Interviewer: The target is a GreA/GreB transcription elongation factor N-terminal domain-containing protein from Nocardia.

Target sequence: MTRTGAELARLREERAELERTRTELARSIERVARVGSPAQGEEYVAAREEKALVQTRLDEIDAILDEG

Starting nanobody, numbered sequentially along the chain: QVQLVESGGGLVQPGGSLRLSCVASGFTSSSDIRYSMGWFRQAPGKEREGLSRIYSSSSSGTSYSDSVKGRFTISRDNAKNTVYLQMNSLKPEDTAVYYCARRDLDVVSRRFYAYWGQGTQVTVSS

Backbone model:
């Protein structure tokens, strides 16, 4: 209600970028899990945790956009 | 040689504040690389937990885990190649080694790369 059209457009742009990021993180997680390399365990943790943070932000943006 | 160096950890009382810094060096600028910076922590016997992230190139916003949302703030100074974590209202359960990490995605090869700092100890104790 109090957000401008420019602010909403920026949120939609952020949402689109985060969706692409979520897709790439999911692909990376699947590939690392399939190979099962111990040396890439830290890469798996990094991707999994970032994906969770990305999802949290996507949910926040969706809540904001649903208000308007 | 790429490097991430954390600083600012230490001992603080419950309710106190600390500001962590992460200085990045040796990373090459490239239009083929999209990246984010983030803060993670690991308490003894637990898995490494993602806390917050920030993107370098846009106002893509920031995100926080539920455990730190409202208490921690991530920020960046691009001129100094530094990412910060302002930690307020600290609790004993925030005690952990805190890591800065950078995640690169090469958009051509689609390879994912992670780079980690050495970690800095934060201890919240009365």
């Amino acid at each position: 209600m109090t957000r401008t059209g420019a602010e909403l457009a920026r949120l939609r742009e952020e949402r689109a970028e985060l969706e692409r990021t979520r897709t790439e993180l999911a692909r990376s997680i699947e590939r690392v899990a399939r190979v099962g390399s111990p040396a890439q365990g830290e890469e798996y943790v990094a991707a999994r945790e970032e994906k969770a943070l990305v999802q949290t932000r996507l949910d926040e943006i969706d809540a904001i956009l649903d208000e308007g | 040689q790429v490097q991430l160096v954390e600083s600012g950890g230490g001992l603080v009382q419950p309710g106190g504040s600390l500001r962590l810094s992460c200085v990045a060096s040796g990373f090459t600028s490239s239009s083929d690389i999209r990246y984010s910076m983030g803060w993670f922590r690991q308490a003894p016997g637990k898995e490494r937990e993602g806390l917050s992230r920030i993107y370098s190139s846009s106002s893509s916003g920031t995100s926080y885990s539920d455990s730190v949302k409202g208490r921690f703030t991530i920020s960046r100074d691009n001129a100094k190649n530094t990412v910060y974590l302002q930690m307020n209202s600290l609790k004993p359960e925030d005690t952990a080694v805190y890591y800065c990490a950078r995640r690169d995605l090469d958009v051509v090869s689609r390879r994912f790369y992670a780079y980690w700092g050495q970690g800095t100890q934060v201890t919240v104790s009365s």

Designer: All structures and binding changes here are computed predictions, unconfirmed by measurement.

Interviewer: The first round gives the binder glycine in place of Ser60 and tryptophan in place of Arg103. What happens?

Designer: The pair is predicted to weaken binding. Ser60 in CDR2 hydrogen-bonds to target Glu17, and Arg103 in CDR3 forms a salt bridge with target Glu50. Neither new side chain can do the same, but the variant has no reliable pose and the swaps' effects can't be separated.

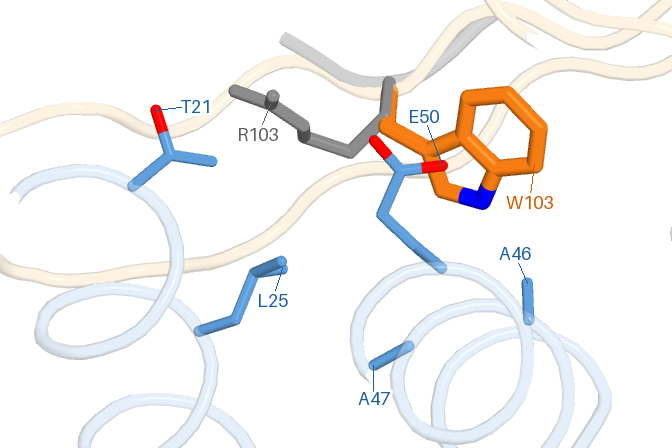
Tryptophan (orange) in place of Arg103 (gray), with target residues including Leu25 and Glu50 (blue). These views use one predicted model apiece and draw its polar contacts as dashes; a bond that most other predictions lack is treated as absent in the text.

Interviewer: What about aspartate in place of Ser60, with phenylalanine in place of Gly61?

Designer: Predicted binding weakens sharply, and no dependable complex emerges. Aspartate may repel target Glu17, while phenylalanine may crowd the spot where glycine grazes target Glu14.

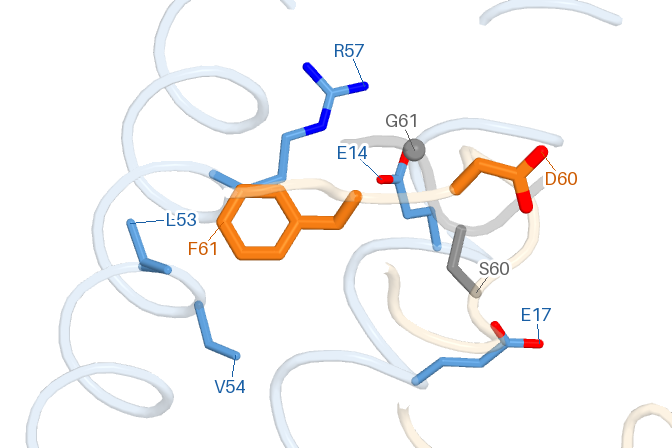
Aspartate and phenylalanine in place of Ser60 and Gly61, with target Glu14, Glu17 and Arg57.

Interviewer: And tyrosine in place of Leu105, in CDR3?

Designer: That is predicted to weaken binding greatly. Leucine rests against target Glu24. A larger ring may not fit there, though its placement is too uncertain to tell.

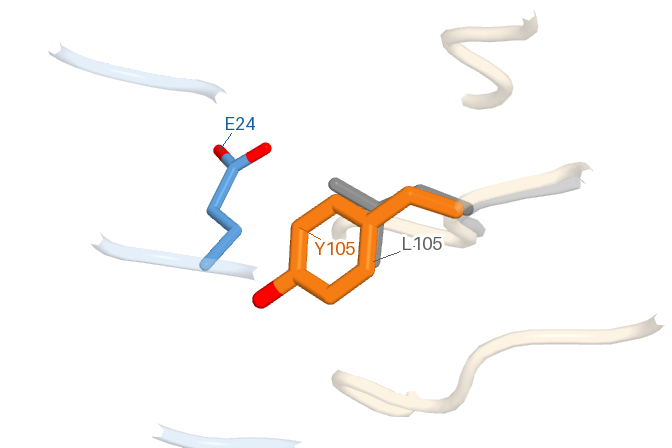
Tyrosine in place of Leu105, with target Glu24.

Interviewer: Next, CDR2 gets leucine in place of Arg53 and serine in place of Gly61.

Designer: Together they are predicted to strengthen binding, and this becomes the current lead. Arginine lies against target Leu53 and Val54 without a salt bridge; leucine meets target Glu50 and Leu53. Ser61 hydrogen-bonds to target Glu14 and touches Leu18, while binder Ser59 gains a hydrogen bond to target Glu17. These gains may outweigh a lost salt bridge from binder Glu47 to target Arg48, but neither swap can take sole credit.

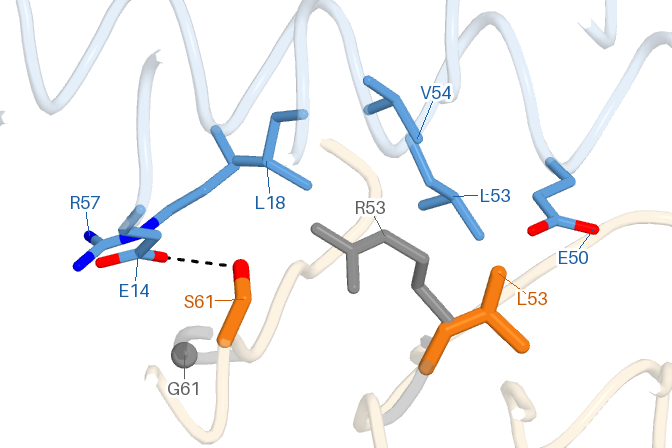
Leucine and serine in place of Arg53 and Gly61, with target Glu14, Leu18, Glu50 and Leu53.

Interviewer: On that lead, what does lysine in place of Ser61 do?

Designer: It is predicted to weaken binding severely, leaving no trustworthy pose. A positive charge might seem to suit target Glu14, but lysine is probably too long to mimic serine's close hydrogen bond.

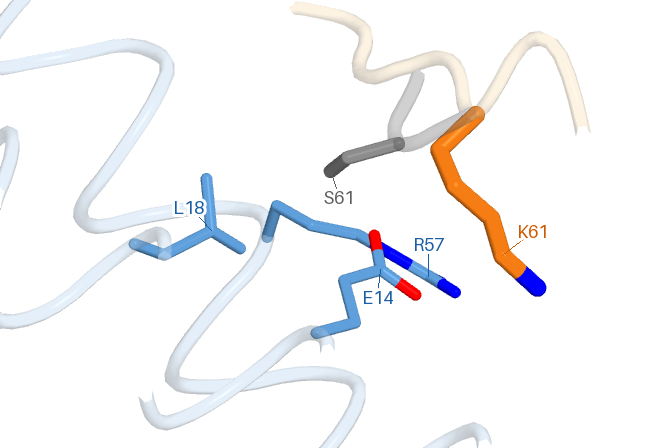
Lysine in place of Ser61, with target Glu14, Leu18 and Arg57.

Interviewer: What about tryptophan in place of Arg103, this time alone?

Designer: Modelled binding weakens greatly. The swap removes the charge that pairs with target Glu50, and the complex can't be placed with confidence. The rigid, bulky ring may be more than this site can accommodate.

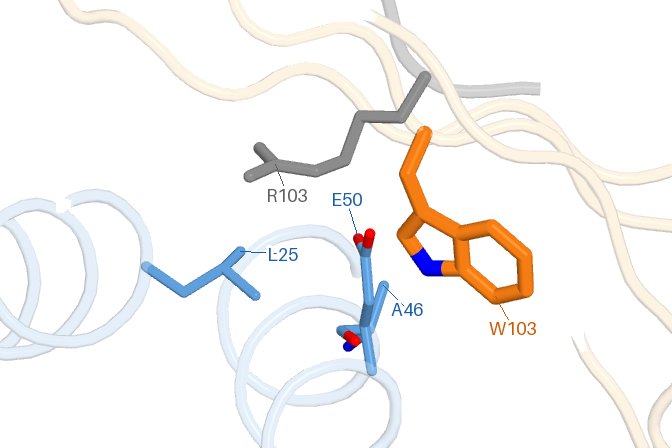
Tryptophan in place of Arg103, with target Leu25, Ala46 and Glu50.

Interviewer: How about alanine in place of Ser36, in CDR1, plus tyrosine in place of Ser61?

Designer: This round is predicted to weaken binding. Alanine lacks the hydroxyl that bonds to target Glu50. Tyrosine leans on target Glu14 and Glu17 without serine's hydrogen bond, and binder Ser59 loses its hold on both. A new salt bridge from binder Arg34 to target Glu17 apparently doesn't compensate.

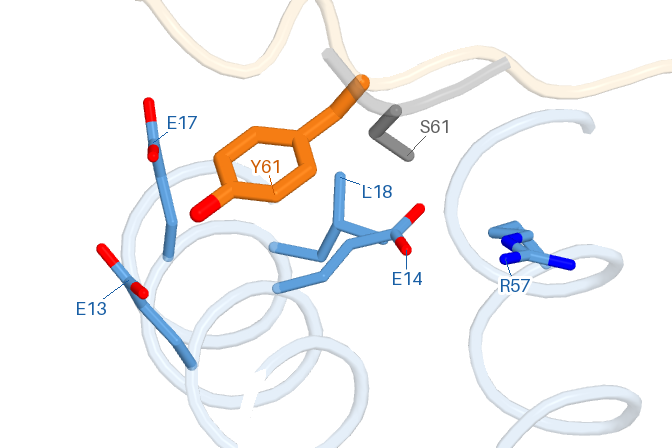
Tyrosine in place of Ser61, with target Glu14, Glu17 and Leu18.

Interviewer: And methionine in place of Ser58, with arginine in place of Phe112?

Designer: Predicted binding stays about level, so the lead stands. In CDR2, Ser58 only brushes target Glu17, and methionine finds no lasting partner. In CDR3, phenylalanine's packing against target Ser28, Val32, Glu43, Tyr44 and Ala47 gives way to a backbone hydrogen bond with Glu43. Binder Glu47 also regains its salt bridge, so gains and losses may cancel.

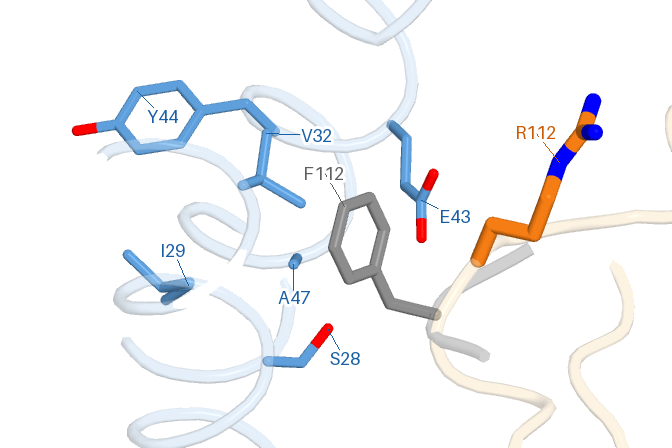
Arginine in place of Phe112, with target Ser28, Val32, Glu43 and Tyr44.

Interviewer: What comes of lysine in place of Ser36 and threonine in place of Ser57?

Designer: They are predicted to weaken binding markedly. Binder position 36 trades its hydrogen bond to target Glu50 for one to Thr21. In CDR2, Ser57 bonds to target Glu17, whereas threonine makes no stable contact. Either change could be responsible.

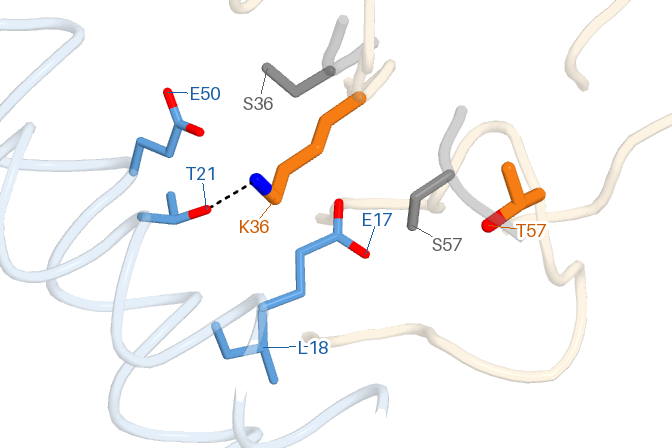
Lysine and threonine in place of Ser36 and Ser57, with target Glu17, Thr21 and Glu50.

Interviewer: Then threonine in place of Ser36, with serine in place of Thr62?

Designer: Binding is predicted to weaken. Threonine keeps a hydroxyl at position 36 but loses the hydrogen bond to target Glu50, perhaps because its methyl group alters the fit. Binder Tyr55 and Ser59 lose hydrogen bonds too. Position 62, in CDR2, gives up only a faint contact with target Glu14, though it may still contribute.

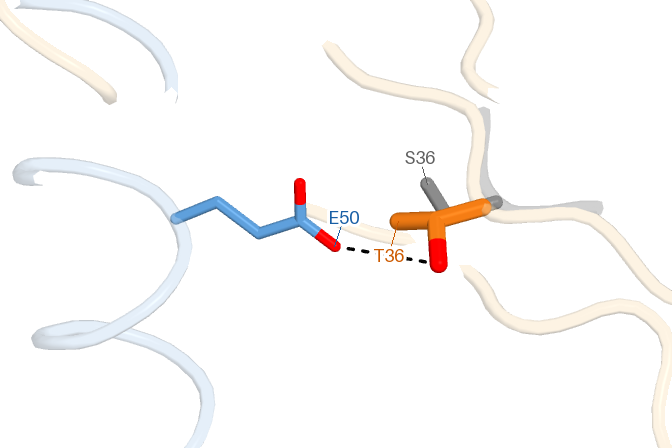
Threonine in place of Ser36, with target Glu50.

Interviewer: What does serine in place of Asp106 do?

Designer: It leaves predicted binding essentially unchanged and isn't kept. Neither residue at this CDR3 position engages the target consistently in this round.

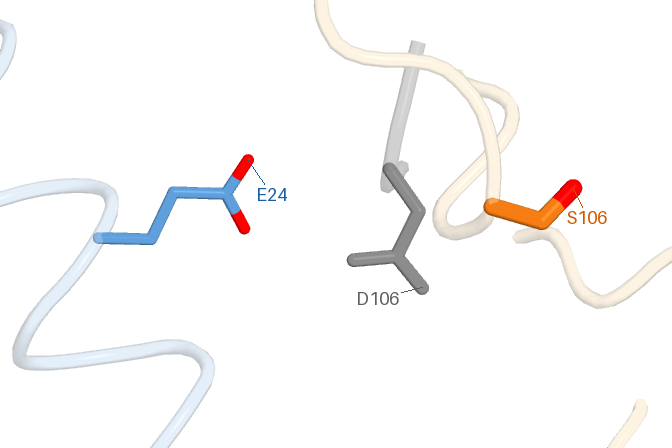
Serine in place of Asp106, with target Glu24.

Interviewer: And aspartate in place of Ser61?

Designer: That swap is predicted to weaken binding substantially. Aspartate gains a salt bridge to target Arg10, but sets a negative charge beside Glu14, serine's hydrogen-bond partner. Binder Ser59 also loses its contacts with target Glu14 and Glu17. Repulsion and lost hydrogen bonds plausibly outweigh the new pairing.

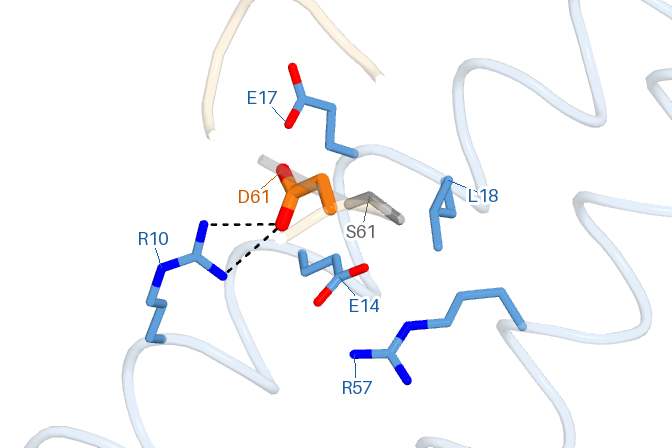
Aspartate in place of Ser61, with target Arg10, Glu14 and Glu17.

Interviewer: How does tyrosine in place of Ser61 fare by itself?

Designer: It is predicted to weaken binding. The ring still touches target Glu14 and Leu18, but the hydrogen bond to Glu14 goes, as do those from binder Tyr55 and Ser57. The substitutions here suggest a site suited to a small, neutral hydrogen-bond donor.

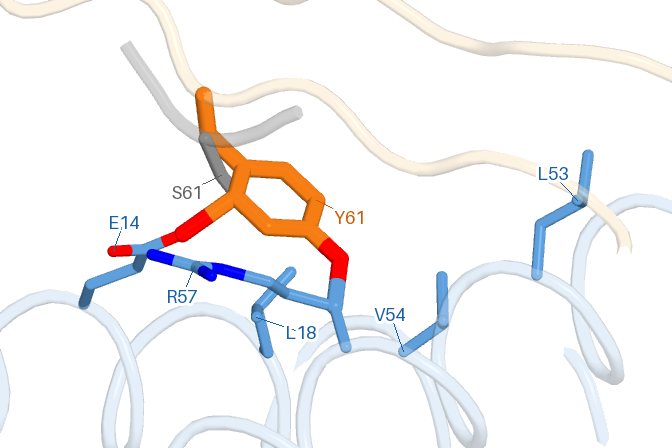
Tyrosine in place of Ser61, with target Glu14, Leu18 and Arg57.

Interviewer: Elsewhere in CDR2, what about arginine in place of Tyr55?

Designer: Predicted binding weakens. Tyrosine sits against target Leu18 and Thr21 and hydrogen-bonds to Glu50. Arginine keeps the Leu18 contact but turns to form a salt bridge with target Glu17. That may not repay the cost of stripping water from a charged group beside a partly nonpolar surface.

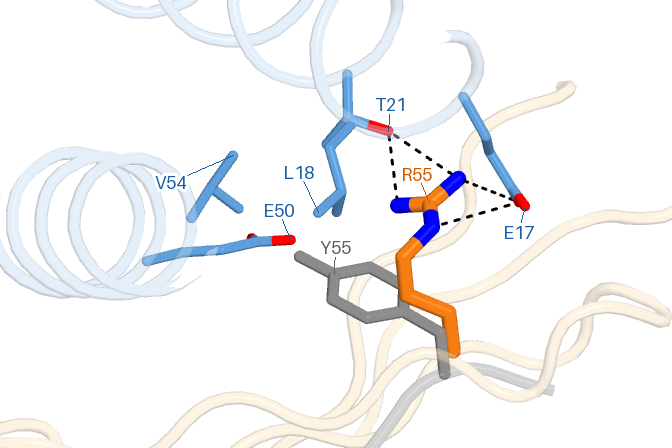
Arginine in place of Tyr55, with target Glu17, Leu18, Thr21 and Glu50.

Interviewer: And methionine in place of Tyr55?

Designer: This is predicted to strengthen binding greatly, and it joins Leu53 and Ser61 in the current lead. Methionine keeps the contact with target Thr21 while giving up Leu18 and Glu50. Binder Arg34 gains a hydrogen bond to target Thr21 and a salt bridge to Glu24, although it nears the like-charged Arg20. Binder Arg48 loses its salt bridge to target Glu42, and binder Phe112 loses some packing. A flexible, uncharged side chain may let the interface settle better, but the contacts don't explain so large a gain.

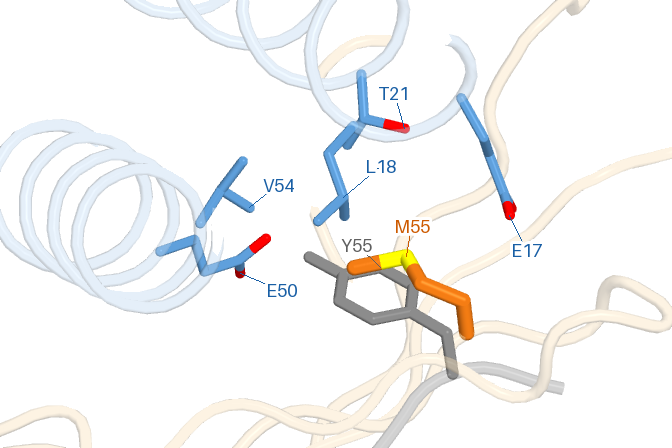
Methionine in place of Tyr55, with target Glu17, Leu18, Thr21 and Glu50.

Interviewer: From there, what about leucine in place of Phe112?

Designer: Little change in binding is predicted, so phenylalanine stays. Its ring now lies along target Ser28, Arg31 and Val32, while leucine reaches only Arg31. The broader packing seems dispensable.

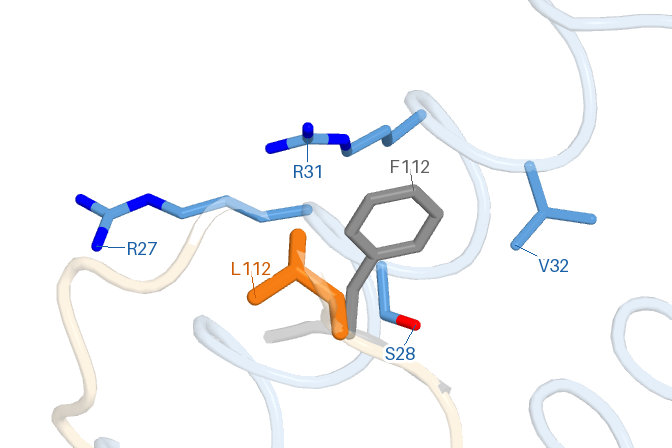
Leucine in place of Phe112, with target Ser28, Arg31 and Val32.

Interviewer: And phenylalanine in place of the binder's Leu53?

Designer: Binding is predicted to weaken sharply. Leucine touches target Glu50 and Leu53, whereas the ring meets target Leu18, Leu53 and Val54. Binder Phe40 and Arg103 also stop packing against target Glu50, suggesting that the extra bulk disturbs the fit around it.

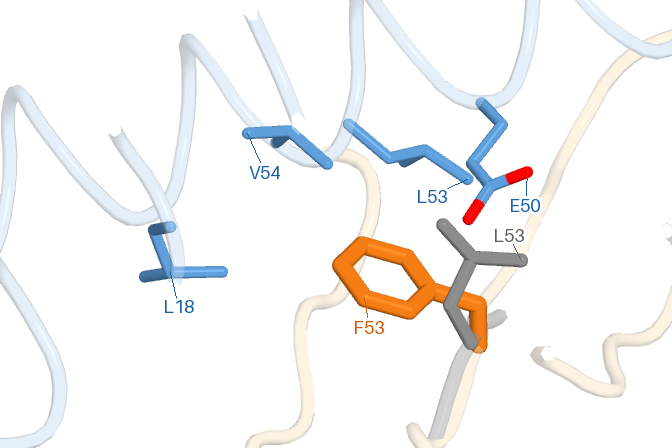
Phenylalanine in place of binder Leu53, with target Leu18, Glu50, Leu53 and Val54.

Interviewer: What happens with serine in place of Arg103?

Designer: Predicted binding holds roughly steady, and the lead keeps arginine. Arginine lies against target Leu25 and Ala47 and forms salt bridges with Glu43 and Glu50; serine just hydrogen-bonds to Glu50. Other contacts shift, with binder Glu47 regaining its salt bridge and binder Arg34 losing its bonds to target Thr21 and Glu24. Given the tryptophan result, a polar partner for Glu50 may matter more than charge.

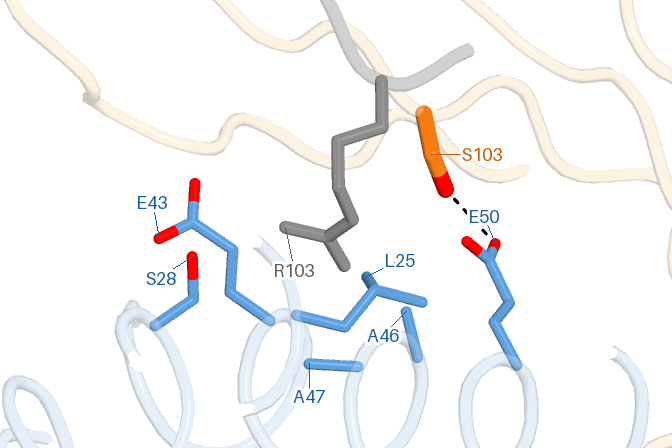
Serine in place of Arg103, with target Leu25, Glu43, Ala47 and Glu50.

Interviewer: Which design comes out best overall?

Designer: The one with leucine in place of Arg53, methionine in place of Tyr55 and serine in place of Gly61. It is predicted to bind far more strongly than the start, with a confidently modelled interface.

Its sequence: QVQLVESGGGLVQPGGSLRLSCVASGFTSSSDIRYSMGWFRQAPGKEREGLSLIMSSSSSSTSYSDSVKGRFTISRDNAKNTVYLQMNSLKPEDTAVYYCARRDLDVVSRRFYAYWGQGTQVTVSS

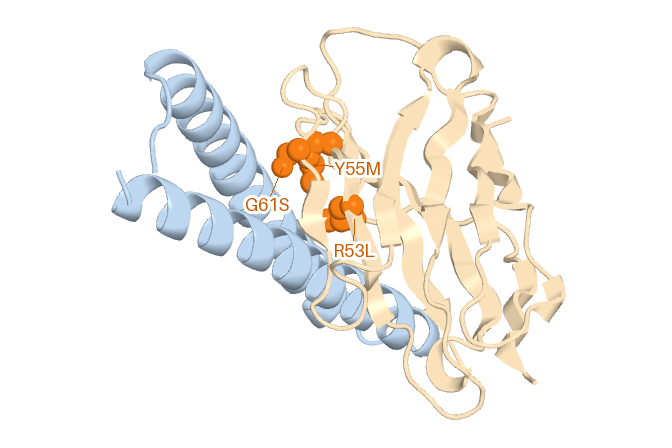
The final complex, with the target pale blue, the binder pale orange and binder Leu53, Met55 and Ser61 as orange spheres.

Interviewer: So what does this target want from a binder?

Designer: Although its helical face is rich in glutamate, the predictions favor uncharged side chains in CDR2: leucine at 53 against target Glu50 and Leu53, methionine at 55 against target Thr21, and serines at 57, 59 and 61 bonding to target Glu17 and Glu14. Of the kept swaps, only methionine shows its benefit in isolation.

They also favor keeping binder Leu105 against target Glu24, and arginine or serine at 103 facing target Glu50. Binder Ser36 looks worth keeping, though it only ever changes alongside another residue. Framework Phe40 and Trp116 cover target Ala46, and binder Lys69 pairs with target Glu60, but no swap tests these. Binder positions 58, 106 and 112 appear tolerant.

The predictions argue against aromatic rings at binder positions 53, 61, 103 and 105, either charge at 61, and arginine at 55. On this surface, an added salt bridge seems a poor trade for a side chain that fits.